A minibinder against an aconitase-type swivel domain

The surface covered by the binder was mostly helical, with a loop bearing serines at one side and a mixture of hydrophobic and charged side chains across the rest. It belonged to an aconitase A/isopropylmalate dehydratase small subunit swivel domain-containing protein from Roseobacteraceae. All structures and binding effects described here came from computational prediction, and none was measured in a laboratory.

The target sequence was: MKIDGKTHAFGDKIDTDLLSPGAYMKGPINEMAKHCLEAVDPDFTNRAEPGDIVTAGFEFGTGSSREQAASCLILNGIGCVLARSFARIFYRNALNLGLPVMVCPTAHEIAPGTRLTVDPLAGTATEEGGRVHDCEPIPERLMDMVAAGGLIPYLEKTRIT

The starting binder, 73 residues long, was: HLSPAEQEEQLFGAVPAYQRLMKKYPGNEKVRDAFSDPLWELVLLFLAGKLKLSGEIAAEKLEKIAKEIRAAQ

Structure prediction before any mutation:
């Protein structure tokens, strides 16, 4: 599976309150998702297109252990996140929800709006201009789960099959 | 030190306590945090085919836990 999209670039410590704002916690997830990253990019939810890629620095997804942080990215059509590092529980939540997330030491060097092709199995992110970034690959068995839409869809298929 | 079978039994054995805590303290971050590592280890062992439980039984147990965690969010 490859992801091809435009980049939306962010800095360090993009926390779960930025991703899934607490002010909307009691409402439906689709309403919360309209405010994803709003505090640091007011136009993000209007500009994001299916398959687009979030790039970030260190500690992406830090703060709360809530799944809604990854859900909001998915609901905005984000196909992958490349960050220099991830909070441990966010990383797991994203993969369990079917969102590819990859450690990319050079994620901060990718200019905003760059077209990327990401290959999670190969561990590469290739800019339209040809530059290749080395990322930590997602192991094949784990990527099978992610491609199924996450943990629950994967387990449901296993039980039926 | 635990044998592989004792590790698997311990990981699945912790699930009822987690389920009770989720019901008693809905939405509590410390409860979610405490079971994040055990749950992730079970997922990785399942994907690798390394659980002693049959794949169908293990999948059923994991699916129930995963859905309960989702519902508690």
């Amino acid at each position: 599976m490859k992801i091809d999209g435009k980049t939306h670039a962010f800095g360090d410590k993009i926390d779960t309150d930025l991703l899934s704002p607490g002010a909307y916690m009691k409402g439906p997830i689709n309403e919360m998702a309209k405010h994803c990253l709003e505090a640091v990019d007011p136009d993000f939810t209007n500009r994001a297109e299916p398959g687009d890629i979030v790039t970030a620095g260190f500690e992406f997804g830090t703060g709360s252990s809530r799944e809604q942080a990854a859900s909001c990215l998915i609901l905005n059509g984000i196909g992958c996140v490349l960050a220099r590092s991830f909070a441990r529980i966010f990383y797991r939540n994203a993969l369990n929800l079917g969102l590819p997330v990859m450690v990319c030491p050079t994620a901060h060097e990718i200019a905003p709006g760059t077209r990327l092709t990401v290959d999670p199995l190969a561990g590469t992110a290739t800019e339209e201009g040809g530059r290749v970034h080395d990322c930590e690959p997602i192991p094949e068995r784990l990527m099978d789960m992610v491609a199924a839409g996450g943990l629950i869809p994967y387990l449901e298929k296993t039980r039926i099959t | 030190h635990l044998s592989p079978a004792e590790q698997e039994e311990q990981l699945f054995g912790a699930v009822p306590a987690y389920q009770r805590l989720m019901k008693k303290y809905p939405g509590n971050e410390k409860v979610r945090d405490a079971f994040s590592d055990p749950l992730w280890e079970l997922v990785l062992l399942f994907l690798a085919g390394k659980l002693k439980l049959s794949g169908e039984i293990a999948a059923e147990k994991l699916e129930k836990i995963a859905k309960e965690i989702r519902a508690a969010q």

The binder's second helix ran past the target's Ser65, Arg88, Arg92 and Leu142, while its third lay along the target's Ile152 to Arg159 and reached Glu67. Each candidate was made from the best design so far, called the reference, and compared with it. The starting binder was the initial reference.

The first candidate combined Asp33Leu, Ala59Gly and Glu63Asp. In the reference, Asp33 hydrogen-bonded to the target's Ser65, Ala59 rested on Thr158, and Glu63 lay against Leu155 and formed a salt bridge with Arg159, close to the like-charged Glu156. This variant was predicted to bind far less avidly than the reference and was dropped. It could not be placed reliably on the target, so its contacts were unknown. A leucine side chain cannot hydrogen-bond, glycine tends to destabilize helices, and aspartate has less reach than glutamate; any of these might have contributed.

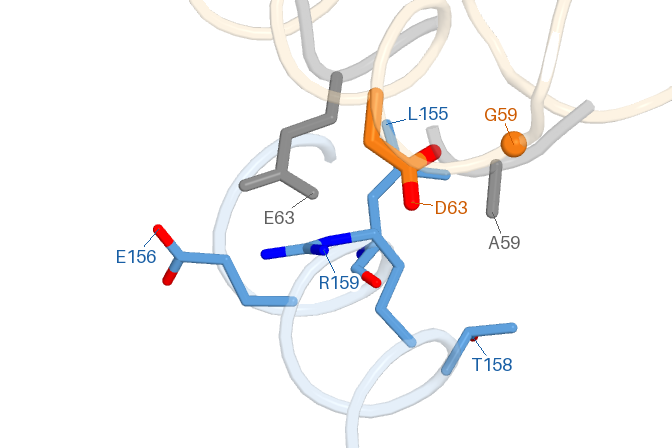
Glu63Asp and Ala59Gly, laid onto the earlier design's pose near the target's Leu155, Glu156, Thr158 and Arg159, with old side chains gray, new ones orange and target residues blue. Only one of the repeated predictions is pictured each time, with dashes for its possible hydrogen bonds; some don't hold up in repeat predictions, and the text doesn't count them.

Next came Arg32Asp, Ala48Trp and Arg70Leu. The binder's Arg32 had hydrogen-bonded to the target's Ser65, Ala48 had no lasting contact, and Arg70 had leaned on Ile152 while pairing with Glu67. Together the replacements were predicted to be a large setback, and none was kept. No dependable binding arrangement emerged. Losing both arginines and adding a carboxylate plausibly upset the polar contacts, although the bulky tryptophan could not be excluded as a cause.

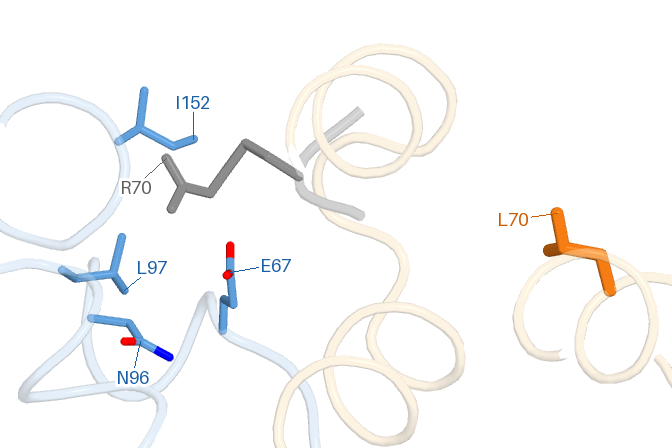
Arg70Leu, laid onto the earlier design's pose, with the target's Glu67, Asn96, Leu97 and Ile152.

Phe46Gln and Gln73Ile were then tried together. Phe46, in the second helix, had packed against the target's Tyr154 and Leu155, and Gln73, at the binder's tail, had touched Glu67. With the reference as the baseline, the pair sharply lowered predicted affinity and was discarded. The position of this binder was also uncertain. A polar amide facing hydrophobic residues and a hydrocarbon facing a carboxylate were both possible mismatches, and their effects could not be separated.

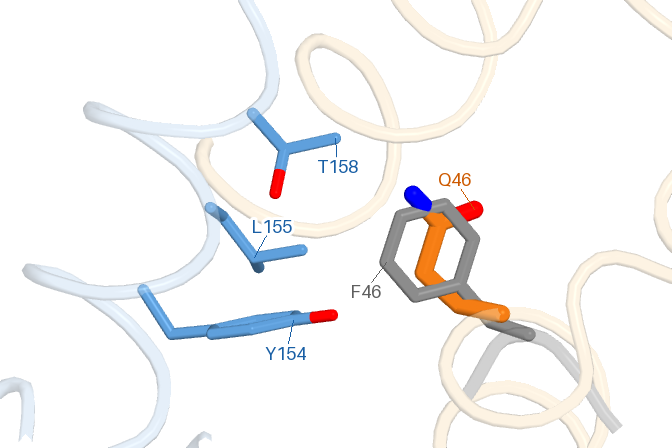
Phe46Gln beside the target's Tyr154, Leu155 and Thr158.

The following candidate carried Leu47Gly, Ala66Leu and Gln73Asn. Leu47 had nestled among the target's Leu142, Met145 and Tyr154, Ala66 had sat against Leu151 and Ile152, and Gln73 had met Glu67. Predicted binding with these replacements worsened greatly, leaving the reference unchanged. Again there was no trustworthy complex to inspect. Glycine may have emptied a hydrophobic contact, or leucine may have crowded a space suited to alanine, but the shorter amide could also have played a part.

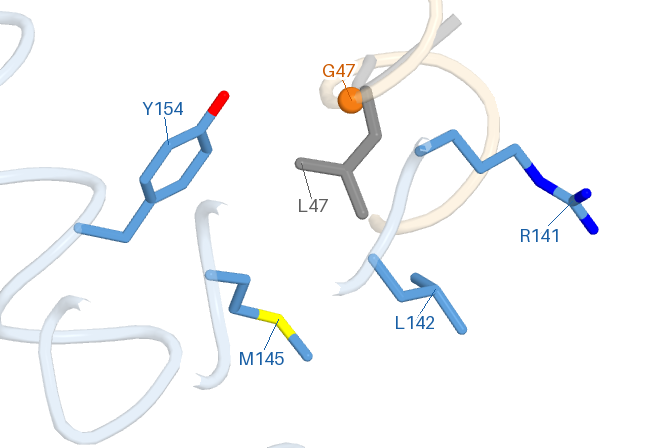
Leu47Gly with the target's Arg141, Leu142, Met145 and Tyr154.

Arg70Ile was tested alone, at the third-helix position where arginine packed on the target's Ile152 and formed a salt bridge with Glu67. The modelled binding of this variant was far weaker than that of the reference, so arginine stayed. Isoleucine only grazed those target residues. Arginine offers a long aliphatic stem and a charged tip, and the short, branched replacement apparently stood in for neither. This suggested that losing Arg70 could have been enough to sink the earlier Arg70Leu candidate.

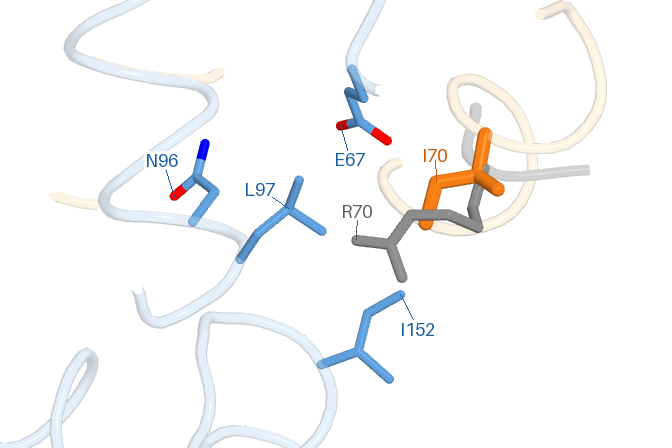
Arg70Ile among the target's Glu67, Asn96, Leu97 and Ile152.

Arg32Tyr and Val43Ile both altered the second helix, where Arg32 had hydrogen-bonded to the target's Ser65 and Val43 had contacted Leu151. Bearing these replacements, the binder was expected to bind with essentially unchanged strength, and the reference was retained. Tyr32 hardly reached Ser65, Ile43 still packed on Leu151, and the binder's Arg70 slipped off Ile152. The lost hydrogen bond seemed dispensable, perhaps because other binder residues also addressed Ser65, though opposing effects might have cancelled.

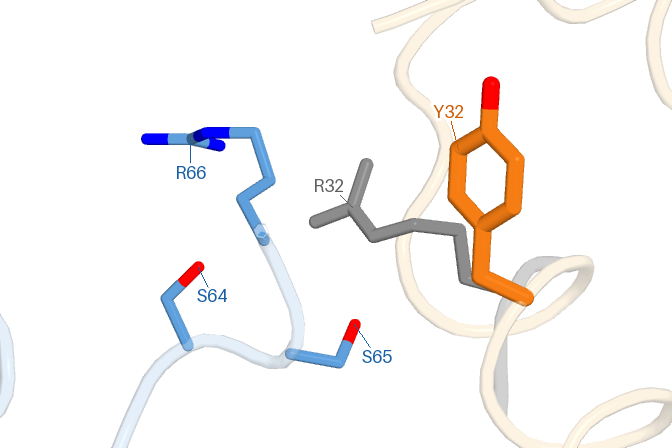
Arg32Tyr near the target's Ser64, Ser65 and Arg66.

Asp37Lys reversed the charge of a second-helix residue that formed salt bridges with the target's Arg88 and Arg92. The variant was predicted to bind about as well as the reference and was not adopted. Lys37 made only a glancing contact with Arg92. The binder's Ser36 lost Ile89 and its hydrogen bond to Arg92, while Phe46 shifted from Tyr154 toward Thr158. These contacts did not explain the tolerance, but exposed salt bridges often contribute little because water competes for the charges.

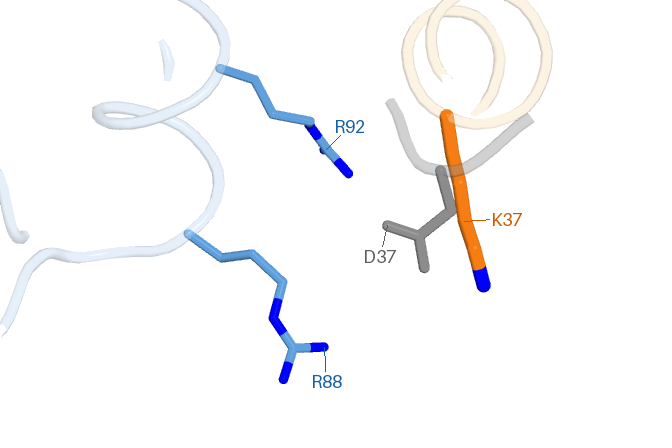
Asp37Lys facing the target's Arg88 and Arg92.

Glu56Pro changed a residue near the start of the third helix that had no persistent contact with the target. It was predicted to be an improvement, and this candidate became the reference. Pro56 packed against the target's Arg159. Elsewhere the binder's Asp33 gained contact with Ile89, Phe46 with Thr158 and Ala59 with Leu155, whereas Ser36 left Ile89, Trp40 left Leu95 and Arg70 left Ile152. Proline is well accommodated in the first turn of a helix, so it may have stiffened the backbone while offering its ring to the arginine.

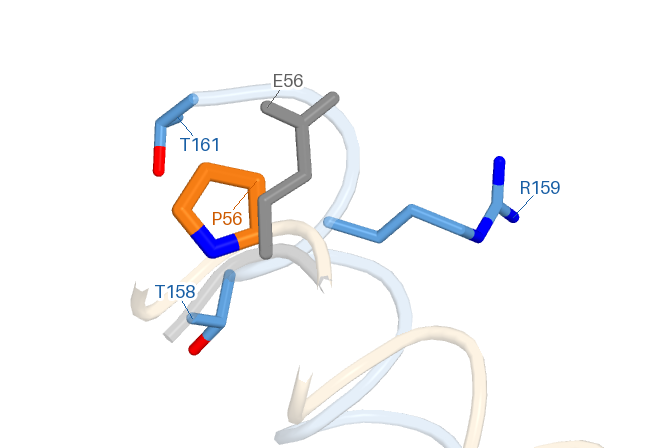
Glu56Pro with the target's Thr158, Arg159 and Thr161.

Asp33Asn, Pro38Val and Phe46Leu were added to that design. Asp33 had hydrogen-bonded to the target's Ser65 and touched Ile89, Pro38 had made no regular contact, and Phe46 had covered Tyr154, Leu155 and Thr158. Relative to the reference, the set raised computed affinity, and all three were carried forward. Asn33 preserved the contacts of aspartate, Val38 remained uninvolved, Leu46 merely brushed Leu155, and the binder's Leu39 now packed on Leu151. Removing a proline from within the second helix may have let it settle differently, but no single replacement could be credited. Neither a charge at 33 nor an aromatic ring at 46 appeared essential.

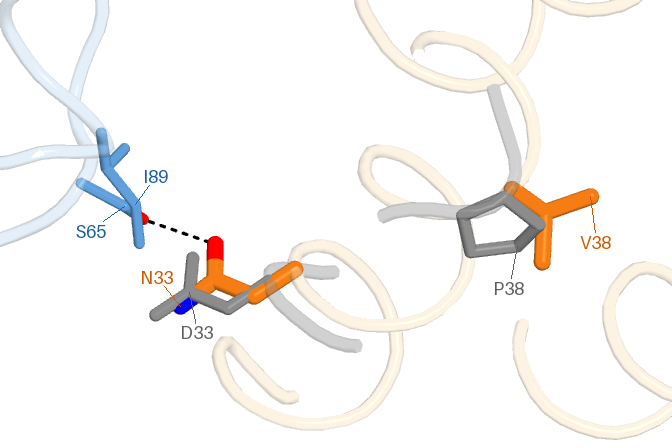
Asp33Asn and Pro38Val, drawn with the target's Ser65 and Ile89.

Another candidate paired Leu39Val with Arg70Met. Leu39 had been resting on the target's Leu151, and Arg70 had kept its salt bridge to Glu67. Binding with this pair was predicted to worsen greatly, and it was set aside. Val39 no longer held Leu151, while Met70 packed on Asn96 and Ile152 without any charge to offer Glu67. The binder also lost packing of Glu29 on Ser65, Pro56 on Arg159 and Ala59 on Leu155. As with the other replacements at 70, hydrophobic character seemed a poor substitute for the salt bridge, although shortening residue 39 may have shared the blame.

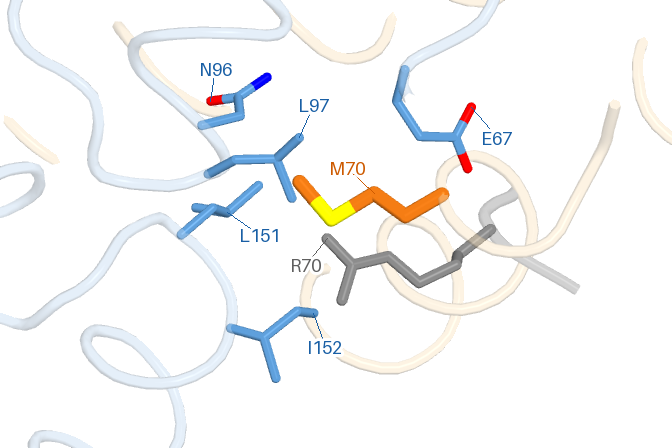
Arg70Met surrounded by the target's Glu67, Asn96, Leu97, Leu151 and Ile152.

Ala66Ser added a hydroxyl to a small third-helix side chain that lay against the target's Ile152. This variant's predicted binding was weaker than that of the reference, so alanine remained. Ser66 still touched Ile152, but the binder's Glu63 lost its packing on Glu156. The likely costs were the partial burial of a polar group against hydrocarbon and serine's lower helical propensity.

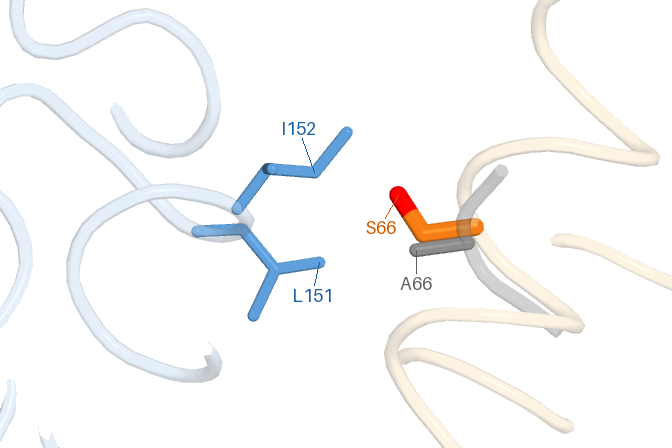
Ala66Ser next to the target's Leu151 and Ile152.

Val43Thr placed a hydroxyl in the second helix, where valine packed on the target's Leu151. With this replacement the binder was modelled as binding with much the same strength, and valine was kept. Thr43 maintained the contact. Threonine shares valine's branched shape and retains a methyl group, so this result, like the earlier one with isoleucine, suggested that shape mattered more here than strict hydrophobicity.

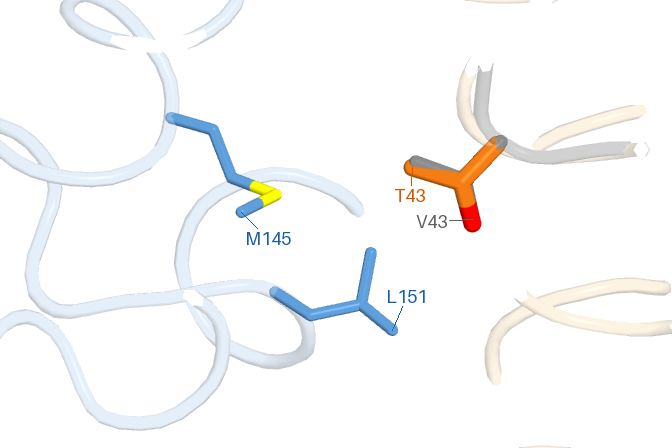
Val43Thr with the target's Met145 and Leu151.

Gly55Val and Glu63Leu both fell in the third helix. Gly55 had scarcely touched the target's Thr158; Glu63 had packed on Leu155 and Glu156, pairing with Arg159 but bringing its negative charge near that of Glu156. The variant was predicted to bind more avidly than the reference and took its place. Val55 still only skimmed Thr158, whereas Leu63 packed across Ile152, Leu155, Glu156 and Arg159. The binder's Glu60 took up a salt bridge with Arg159, and Ala59 lost Leu155. Leucine plausibly removed a repulsion and covered more hydrophobic surface, though this candidate alone could not exclude a role for valine.

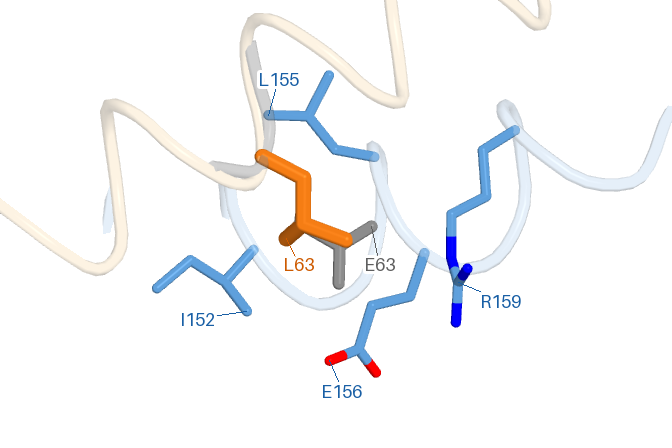
Glu63Leu against the target's Ile152, Leu155, Glu156 and Arg159.

Tyr18Trp, in the first helix, was combined with Leu53Val, in the loop before the third. Neither original residue had a sustained contact with the target. The pair was expected to be a wash and was not retained. The new side chains also stayed clear of the target, which probably explained the lack of effect.

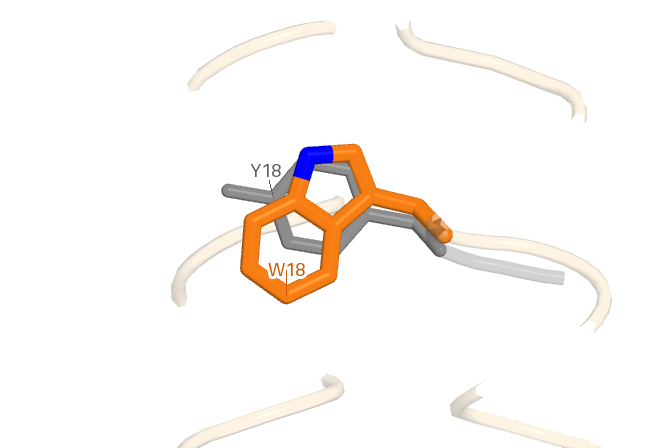
Tyr18Trp, with no target residue near enough to be drawn.

Leu44Met altered a second-helix residue that had no consistent target contact. Against the reference, it kept predicted affinity at about baseline, and leucine stayed. Met44 just reached the target's Leu142, presumably too lightly to matter.

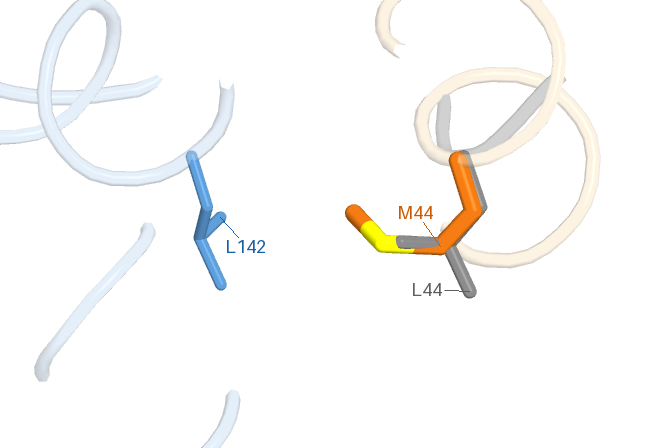
Leu44Met near the target's Leu142.

Leu63Glu restored the original residue at a position where leucine spanned the target's Ile152, Leu155, Glu156 and Arg159; Val55 was left in place. Computed binding with this replacement worsened, so leucine was kept. Glu63 regained its salt bridge with Arg159, but it lost Ile152 and again sat near the like-charged Glu156, and the binder's Glu60 lost its own bridge to Arg159. This isolated the benefit of Leu63, probably a combination of better packing and less repulsion.

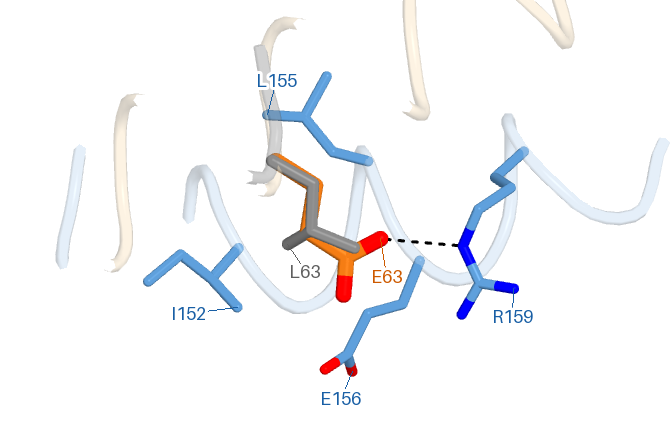
Leu63Glu with the target's Ile152, Leu155, Glu156 and Arg159.

The best design overall carried Asp33Asn, Pro38Val, Phe46Leu, Gly55Val, Glu56Pro and Glu63Leu. Its interface was modelled with confidence, and it was predicted to bind far better than the starting binder.

Its sequence was: HLSPAEQEEQLFGAVPAYQRLMKKYPGNEKVRNAFSDVLWELVLLLLAGKLKLSVPIAAEKLLKIAKEIRAAQ

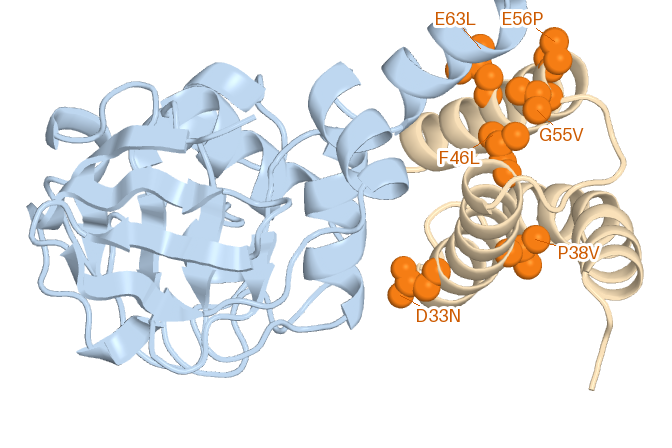
The whole final complex, with the target pale blue, the binder pale orange and side chains that differ from the start as orange spheres.

The predictions favored a binder that covered the target's helix from Leu151 to Arg159 with nonpolar side chains and placed charges around that patch. The clearest preferences were for proline at binder position 56, leucine at 63, alanine at 66 and arginine at 70, opposite the target's Glu67. The binder's Leu39, Trp40, Leu47, Ala59 and Leu62 supplied further packing, and Glu60 and Lys67 paired with the target's Arg159 and Glu156, although none of these was tested alone. Position 43 accepted several branched side chains, polar residues at 29, 32 and 33 met the target's Ser65, and the negative charge at 37 appeared optional. The predictions argued against a hydrophobic replacement for Arg70, a carboxylate at 63 and a hydroxyl at 66, and, less certainly, against shrinking Leu39 or Leu47, enlarging Ala66 or making position 46 polar.